The target is an N-acetyltransferase from Gammaproteobacteria.

Target sequence: MTDVQHLPDEHRFVILHEGHEALLTYRLFKNGAQNAIDFNSTFVPPEFRGNGFAEKLVRAGIKWAKEQGYELHASCWYAAKFIR

Starting nanobody, numbered sequentially rather than by an antibody scheme: QVQLQESGGGLVQAGGSLRLSCAGSGRFDDSIILAWFRQAPGKEREFVSSILGRHGITVYRDSVKGRFTIARDNAANAVYLQMNSLKPEDTAVYYCAARLRARFENYWGQGTQVTVSS

Predicted structure:
């Protein structure tokens, strides 16, 4: 199973694959009156690069964040490519 | 350092069941992935199943899904693999593994033999 799992208690989206973990972390904050999210780190184990895990993680994170009504930010360079 | 000890292997007829256990020395933290792998003679070691620490999220190799169940017992500091509907192709040495997510540390047990006869 390569589905993205959301671990809100750890502020992470993860893919659990063959006993390893690929992840996207985020931080929630206020930007004035607006609830906002910053996607701040993406990691894929070297053994599983090229399987599209980073893209799956970021797209899942953005989808969830939009459903929550969060203003989207990305300090992680990879995740930033998917915003706007 | 974590040490892992597997038990519960043995000889079983096809269609039968076995329960493997893996006991850890030292405390597993909540930020751990516990996994089972197996290796048949002449083949590469392959992933069987894993469970994510306190979240309890499980992953299974497709060929064992619905037949095998991984479970963690925090009180006993152990992880189990319940293997039902065993087939001769499940014959292998089964290894327990622990991955400490916060430290990127990996530990392996010594293995336990499972033999499924037809």
């Amino acid at each position: 199973m390569t589905d993205v799992q959301h671990l809100p208690d750890e502020h992470r989206f993860v893919i659990l694959h063959e006993g390893h973990e690929a992840l996207l972390t985020y931080r929630l904050f206020k930007n004035g009156a607006q609830n906002a999210i910053d996607f701040n780190s993406t990691f894929v184990p070297p053994e599983f690069r090229g399987n599209g895990f980073a893209e799956k993680l970021v797209r899942a994170g953005i989808k969830w964040a939009k459903e929550q009504g969060y203003e989207l930010h990305a300090s992680c360079w990879y995740a930033a490519k998917f915003i706007r | 350092q974590v040490q892992l000890q597997e038990s519960g292997g043995g000889l079983v007829q096809a269609g039968g069941s076995l329960r493997l256990s893996c006991a850890g020395s030292g405390r597993f933290d909540d930020s751990i992935i516990l996994a089972w792998f197996r290796q048949a003679p002449g083949k590469e070691r392959e992933f069987v199943s894993s469970i994510l620490g306190r979240h309890g999220i499980t992953v299974y190799r497709d060929s064992v899904k619905g037949r095998f169940t991984i479970a963690r017992d925090n009180a006993a500091n152990a992880v189990y693999l319940q293997m039902n509907s065993l087939k001769p192709e499940d014959t292998a040495v089964y290894y327990c593994a622990a991955r400490l997510r916060a430290r990127f540390e990996n530990y392996w047990g010594q293995g336990t033999q499972v033999t499924v006869s037809s």

Every structure and binding outcome here is a computed prediction, and none has been checked by experiment.

Q: The binder's Leu52, in CDR2, rests against the target's Leu7 and Leu16. Is L52W likely to strengthen binding?

A: No, it probably weakens it a great deal. The mutant cannot be placed on the target with confidence, so the starting design remains the reference. Tryptophan is hydrophobic like leucine, but its broad, rigid ring may not fit against these target leucines.

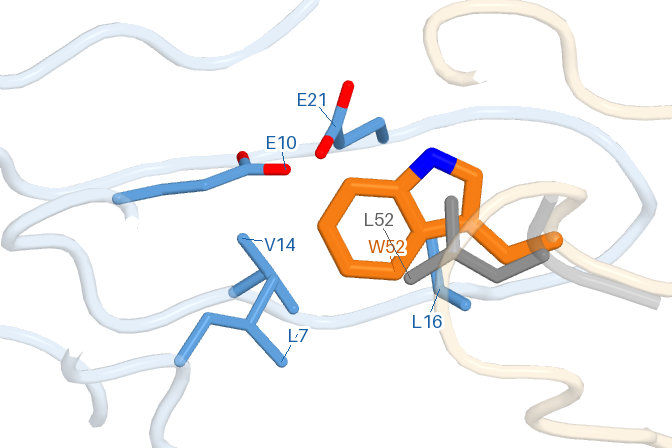
L52W near the target's Leu7 and Leu16, with the old side chain gray, the new one orange and target residues blue. Here and below, any dashes link polar atoms that lie close in one sampled model; the text follows the consensus of the predictions, so the two can differ.

Q: The binder's Arg54 forms a salt bridge with target Asp9. In CDR3, Arg99 touches and hydrogen-bonds to target Gly19 and His20, while Arg101 pairs with target Glu10 and Glu21, close to the like-charged Arg12. How would you categorise R54K with R99S and R101M: affinity-enhancing, affinity-reducing or affinity-neutral?

A: Strongly affinity-reducing, by prediction, and no reliable complex emerges. Removing positive charge opposite an acidic surface is a plausible cause, though the substitutions cannot be judged separately.

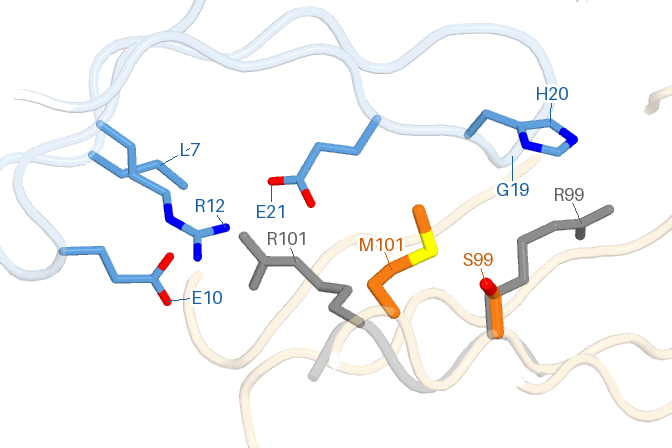
R101M and R99S overlaid on the reference pose, near target Glu10, Gly19, His20 and Glu21.

Q: The binder's Ile33, in CDR1, touches target Gly19. Its Arg54 pairs with target Asp9, and its His55 lies against target Leu7, Asp9 and Glu10, hydrogen-bonding to Asp9. Do I33Q, R54Y and H55N together weaken the interaction?

A: Yes, the predicted interaction is far weaker, with no dependable binding geometry. The mutant gives up a charge and a ring beside the target's acids and makes a hydrophobic contact polar. Any of these could matter.

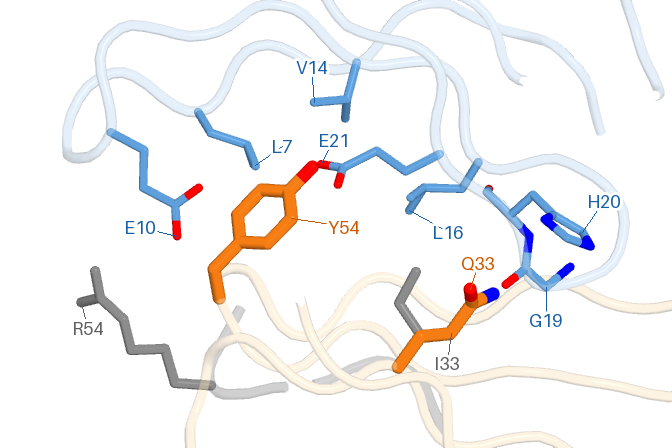
I33Q and R54Y overlaid on the reference pose, near target Glu10, Leu16 and Gly19.

Q: The binder's Arg54 and His55 both engage target Asp9, with His55 also touching Leu7 and Glu10. Its CDR3 residues Phe104 and Asn106 make no lasting contact. Does the mutant with R54K, H55Y, F104L and N106F bind less well than the reference?

A: No, it is predicted to bind better, and it becomes the reference. Lys54 forms salt bridges with both Asp9 and Glu10, and Tyr55 keeps the histidine's packing while hydrogen-bonding to both acids. Leu104 meets target Phe43, and Phe106 settles against target Gly19 and His20, although the binder's Arg99 loses its hydrogen bond to His20. Fuller pairing with the acids and added nonpolar contact could both contribute.

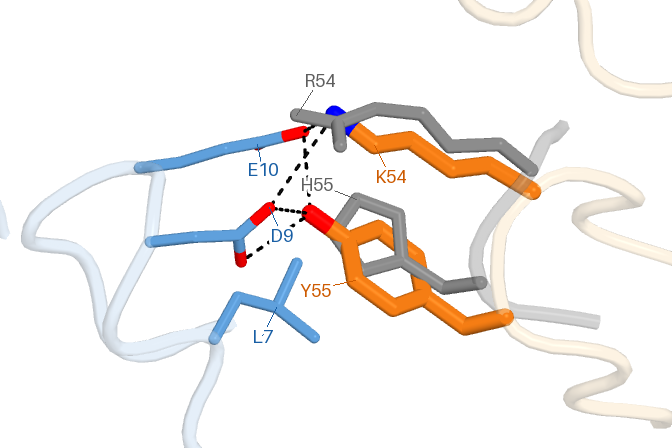
H55Y and R54K beside target Leu7, Asp9 and Glu10.

Q: The binder's Ile33 touches target Gly19, its Ser50 only grazes that residue, and its Arg101 pairs with target Glu10 and Glu21. Is combining I33T, S50P and R101P likely to strengthen binding?

A: No, it probably weakens it severely, and the binder's placement becomes uncertain. Proline cannot replace arginine's salt bridges, and either new proline could distort the backbone.

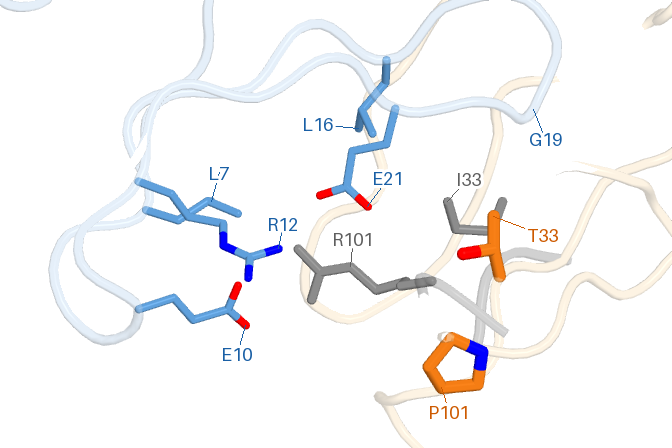
R101P and I33T overlaid on the reference pose, near target Glu10, Gly19 and Glu21.

Q: The binder's Thr58, in CDR2, has no persistent contact with the target. Would you call T58P affinity-enhancing, affinity-reducing or affinity-neutral?

A: Affinity-reducing, as modelled, so it is dropped. Pro58 makes no contact either, and the binder's Arg101 even gains packing against target Glu21, so the contacts do not explain the decline. Proline may strain the backbone between Ile57 and Val59, binder residues that both touch target Leu16.

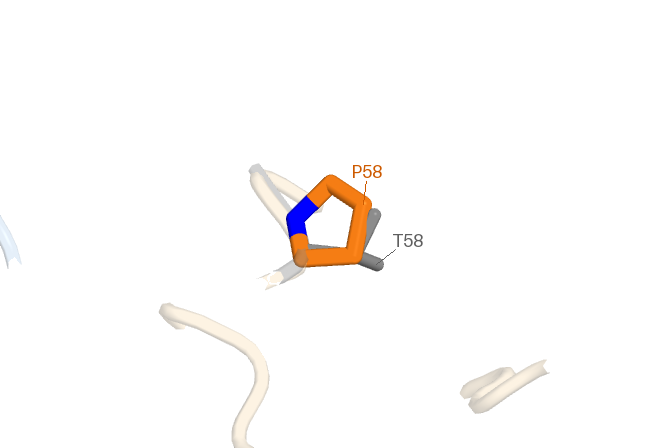
T58P, with no target residue close enough to be drawn.

Q: The binder's Ile33 sits against target Gly19, Tyr55 touches target Leu7 and hydrogen-bonds to Asp9 and Glu10, and Arg101 bridges target Glu10 and Glu21. Do I33K, Y55N and R101K weaken the interaction?

A: Yes, the prediction is much weaker and gives no trustworthy arrangement. Keeping a positive charge at 101 is not enough in this combination. Asparagine lacks tyrosine's reach and flat surface, and a charge at 33 may suit the contact with glycine poorly.

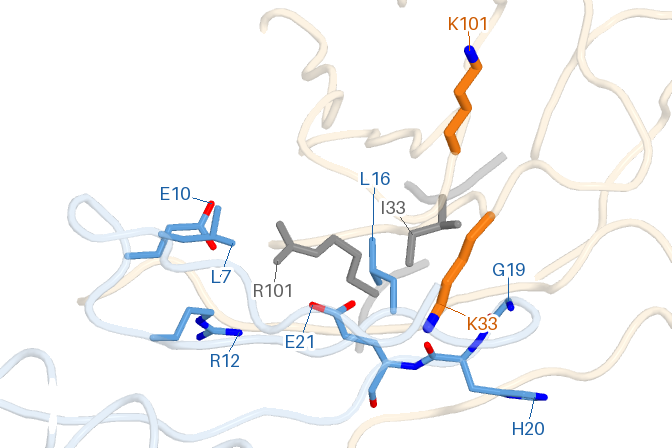
I33K and R101K near target Glu10, Gly19 and Glu21.

Q: The binder's Tyr55 lies against target Leu7, Asp9 and Glu10, Leu104 against target Phe43, and Phe106 against target Gly19 and His20. Does the mutant with Y55K, L104I and F106P bind less well than the reference?

A: Yes, far less well in the prediction, which finds no convincing way to dock it. Lysine might look suited to the acids, but the mutant sheds aromatic rings at both 55 and 106, and that lost packing may outweigh any added attraction.

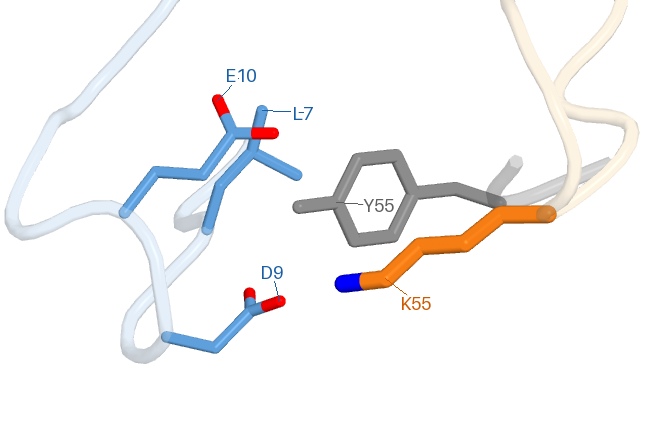
Y55K overlaid on the reference pose, beside target Leu7, Asp9 and Glu10.

Q: The binder's Lys54 forms salt bridges with target Asp9 and Glu10. Is K54Y likely to strengthen binding?

A: No, it probably weakens it. Tyr54 finds no steady partner, and the binder's neighbouring Tyr55 loses its hydrogen bond and packing with Asp9. This lone substitution suggests that a positive charge at 54 both grips the acids and helps hold the next residue in place.

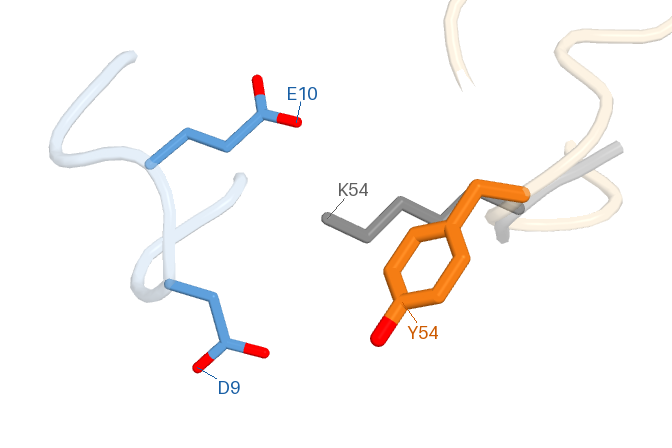
K54Y beside target Asp9 and Glu10.

Q: The binder's Arg101 pairs with target Glu10 and Glu21, despite the target's Arg12 nearby. Where does R101H fall: affinity-enhancing, affinity-reducing or affinity-neutral?

A: It is predicted to be affinity-reducing. His101 holds no contact, and the binder shifts. Its Ala102 now touches target Glu21 and Phe43 and its Phe47 touches target Gly19, but Lys54 loses its salt bridges and Tyr55 its hydrogen bond to Asp9. Histidine is shorter and mostly uncharged, so arginine's long, charged side chain probably anchors the wider interface.

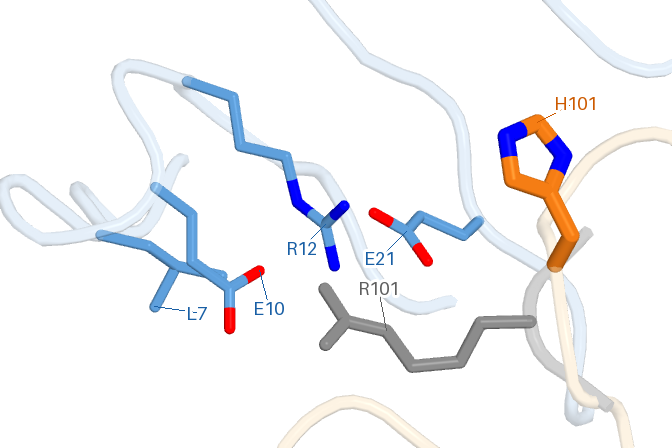
R101H near target Glu10, Arg12 and Glu21.

Q: The binder's Ile33, Val59 and Leu104 touch target Gly19, Leu16 and Phe43, respectively. Its Arg99 lies against target His20 and hydrogen-bonds to the Gly19 backbone. Do I33V, V59G, R99Y and L104M weaken the interaction?

A: Yes, substantially, according to a prediction that leaves the complex ill-defined. Shrinking residues 33 and 59 may open gaps, and tyrosine removes the charge at 99, but no single cause can be picked out.

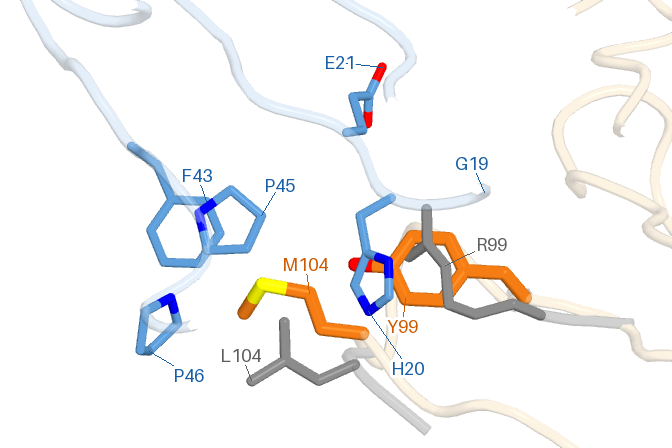
R99Y and L104M near target Gly19, His20 and Phe43.

Q: In the binder's CDR3, Arg99 and Phe106 contact target Gly19 and His20, Arg101 pairs with target Glu10 and Glu21, and Leu104 touches target Phe43. Does the mutant with R99Y, R101Q, L104M and F106L bind less well than the reference?

A: Yes, it is expected to bind much less well, and its position on the target is unresolved. Glutamine can hydrogen-bond but cannot form a salt bridge. Losing the charge at 101 is a reasonable suspect, though the loop's other contacts are altered too.

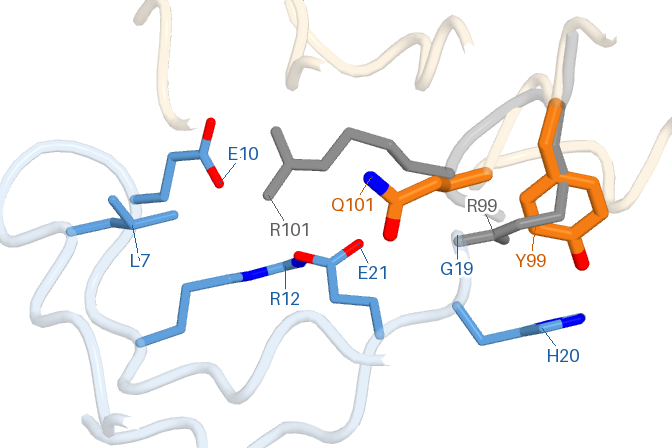
R101Q and R99Y overlaid on the reference pose, near target Glu10, Gly19, His20 and Glu21.

Q: The binder's Gly53, in CDR2, makes no regular contact with the target. Is G53L likely to strengthen binding?

A: Yes, likely, and this mutant becomes the reference. Leu53 also stays clear of the target, but the binder's Ile33 and Arg101 both gain packing against target Glu21. The benefit appears indirect: replacing flexible glycine may steady the loop or nudge nearby side chains into a closer fit.

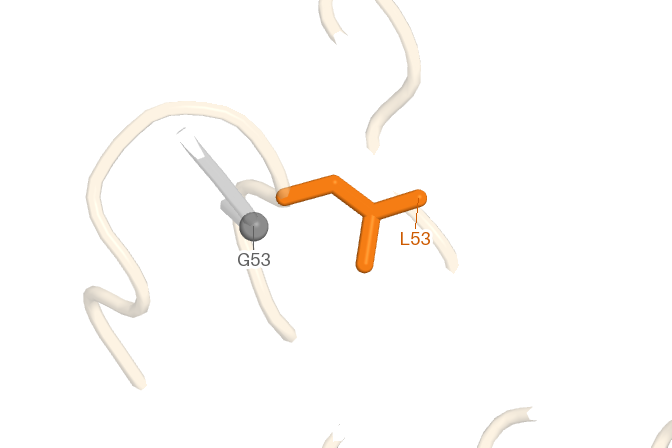
G53L, with no target residue near enough to be shown.

Q: The binder's Ile57 touches target Gln5 and Leu16, Arg99 and Phe106 contact target Gly19 and His20, and Leu104 meets target Phe43. Is the set I57V, R99M, L104I and F106V affinity-enhancing, affinity-reducing or affinity-neutral?

A: Sharply affinity-reducing in the model, with no credible docking. Every new residue is hydrophobic, but the valines are smaller than what they replace, isoleucine branches differently from leucine, and methionine is uncharged. Hydrophobicity alone seems insufficient here.

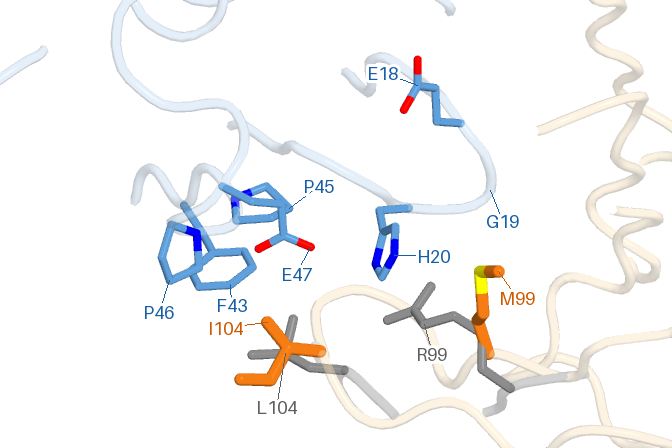
R99M and L104I near target Gly19, His20 and Phe43.

Q: The binder's Phe28 and Ile32, in CDR1, make no stable contact, while its Arg99 touches target His20 and hydrogen-bonds to the Gly19 backbone. Do F28I, I32Y and R99K weaken the interaction?

A: No, the predicted interaction tightens, and all three are carried into the reference. Ile28 and Tyr32 stay off the target. Lys99 keeps the positive charge and the His20 contact but loses the hydrogen bond, which is apparently dispensable in this setting. The contacts offer no clear reason for the gain.

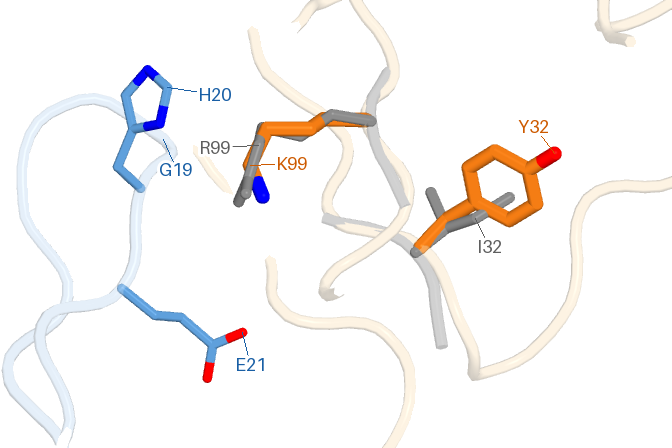
R99K and I32Y near target Gly19, His20 and Glu21.

Q: The binder's Ser50 brushes target Gly19, Tyr55 engages target Leu7, Asp9 and Glu10, and Arg101 pairs with target Glu10 and Glu21. Does the mutant with S50I, Y55K and R101H bind less well than the reference?

A: Yes, predicted binding is far poorer, and no clear binding mode is found. R101H was already unfavourable alone. Losing the ring at 55 and adding bulk at 50 may compound the damage.

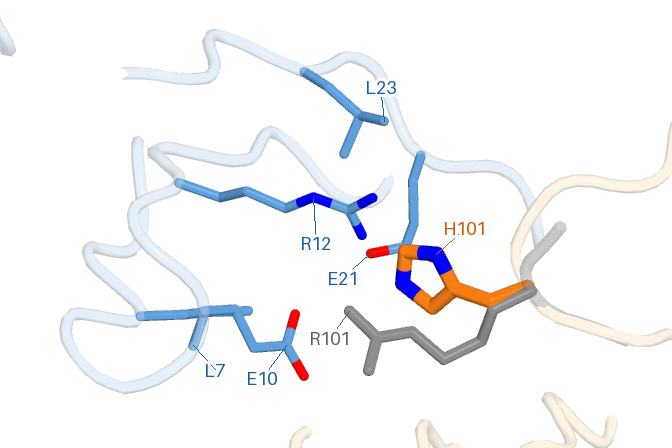
R101H overlaid on the reference pose, near target Glu10, Arg12 and Glu21.

Q: The binder's Ile57 rests against target Gln5 and Leu16, Arg103 has no consistent partner, and Phe106 lies against target Gly19 and His20. Is combining I57L, R103T and F106Y likely to strengthen binding?

A: No, it probably weakens it greatly. Leu57 keeps the same partners, and Thr103 makes no contact. Tyr106 hydrogen-bonds to the Gly19 backbone but gives up phenylalanine's packing. That may be a poor trade, although the lost charge at 103 or the new shape at 57 could also contribute.

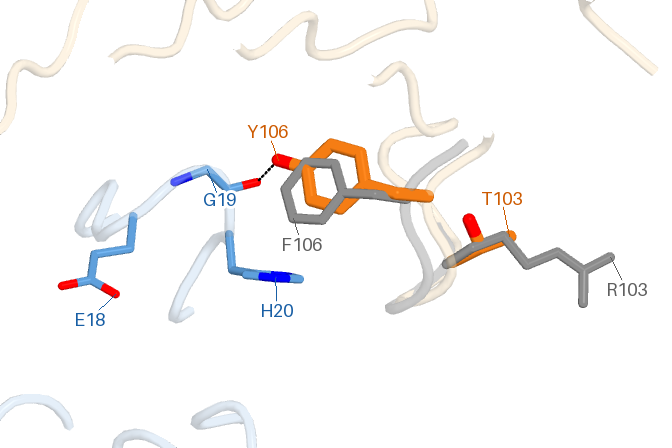
F106Y and R103T near target Glu18, Gly19 and His20.

Q: The binder's Ser50 makes only glancing contact with target Gly19. How would you class S50Y: affinity-enhancing, affinity-reducing or affinity-neutral?

A: Strongly affinity-reducing, as computed, and the binder can no longer be positioned reliably. A light contact need not mean spare room. Tyrosine probably crowds the target loop around Gly19, which would fit the poor predictions for the mutants carrying proline or isoleucine here.

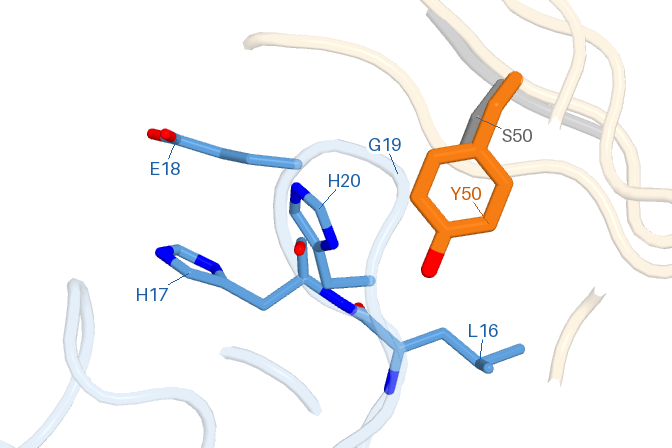
S50Y near target Leu16, Glu18, Gly19 and His20.

Q: The binder's Leu34 and Leu100 have no sustained contact with the target, and its Leu104 touches target Phe43. Do L34I, L100D and L104F weaken the interaction?

A: Yes, the modelled interaction is weaker, so the reference stands. Ile34 and Asp100 make no contact, and the restored Phe104 lies against target Pro45 instead of Phe43. Leucine may fit Phe43 better, but adding a negative charge near an acidic target could also be responsible.

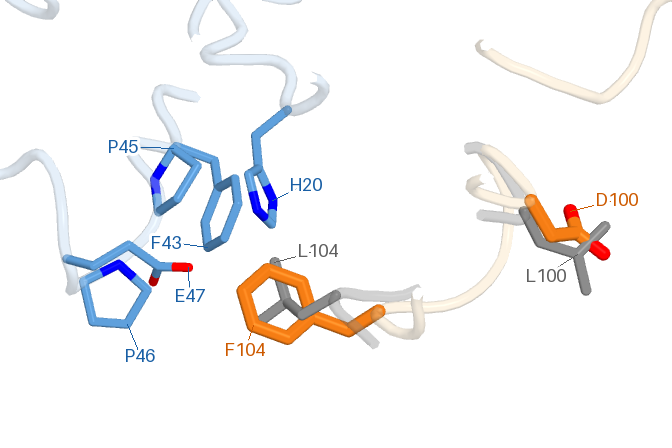
L104F and L100D near target His20, Phe43 and Pro45.

The best design overall carries F28I, I32Y, G53L, R54K, H55Y, R99K, F104L and N106F. It has a confidently modelled interface and is predicted to bind far better than the starting nanobody.

Final sequence: QVQLQESGGGLVQAGGSLRLSCAGSGRIDDSYILAWFRQAPGKEREFVSSILLKYGITVYRDSVKGRFTIARDNAANAVYLQMNSLKPEDTAVYYCAAKLRARLEFYWGQGTQVTVSS

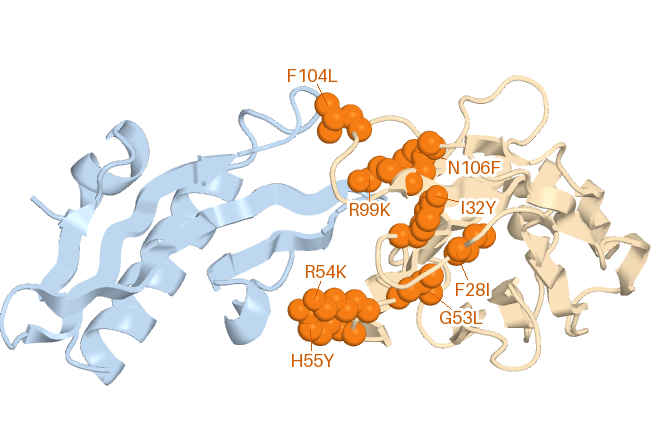
The final complex, with the target pale blue, the binder pale orange and the side chains that differ from the start as orange spheres.

The predictions favor a binder that meets the target's Asp9, Glu10 and Glu21 with long, positive side chains: lysine at binder position 54 and arginine at 101, each supported by a lone substitution. Tyrosine at 55 complements them, combining hydrogen bonds to Asp9 and Glu10 with packing against Leu7.

Around these charges, the favored design supplies well-fitted packing. The binder's Leu52, Ile57 and Val59 gather at target Leu16, and Leu104 meets target Phe43. Its Ile33, Phe47, Lys99 and Phe106 cover the target's stretch from Glu18 to Glu21. Leucine at 53 appears to help without touching the target. The evidence for most of these packing residues is less direct, since they were changed only in groups or not at all.

The predictions argue against removing the charge at 54 or 101, placing a bulky aromatic at 50 or 52, and putting proline at 58. More tentatively, they also discourage giving up the ring at 55 or the phenylalanine at 106.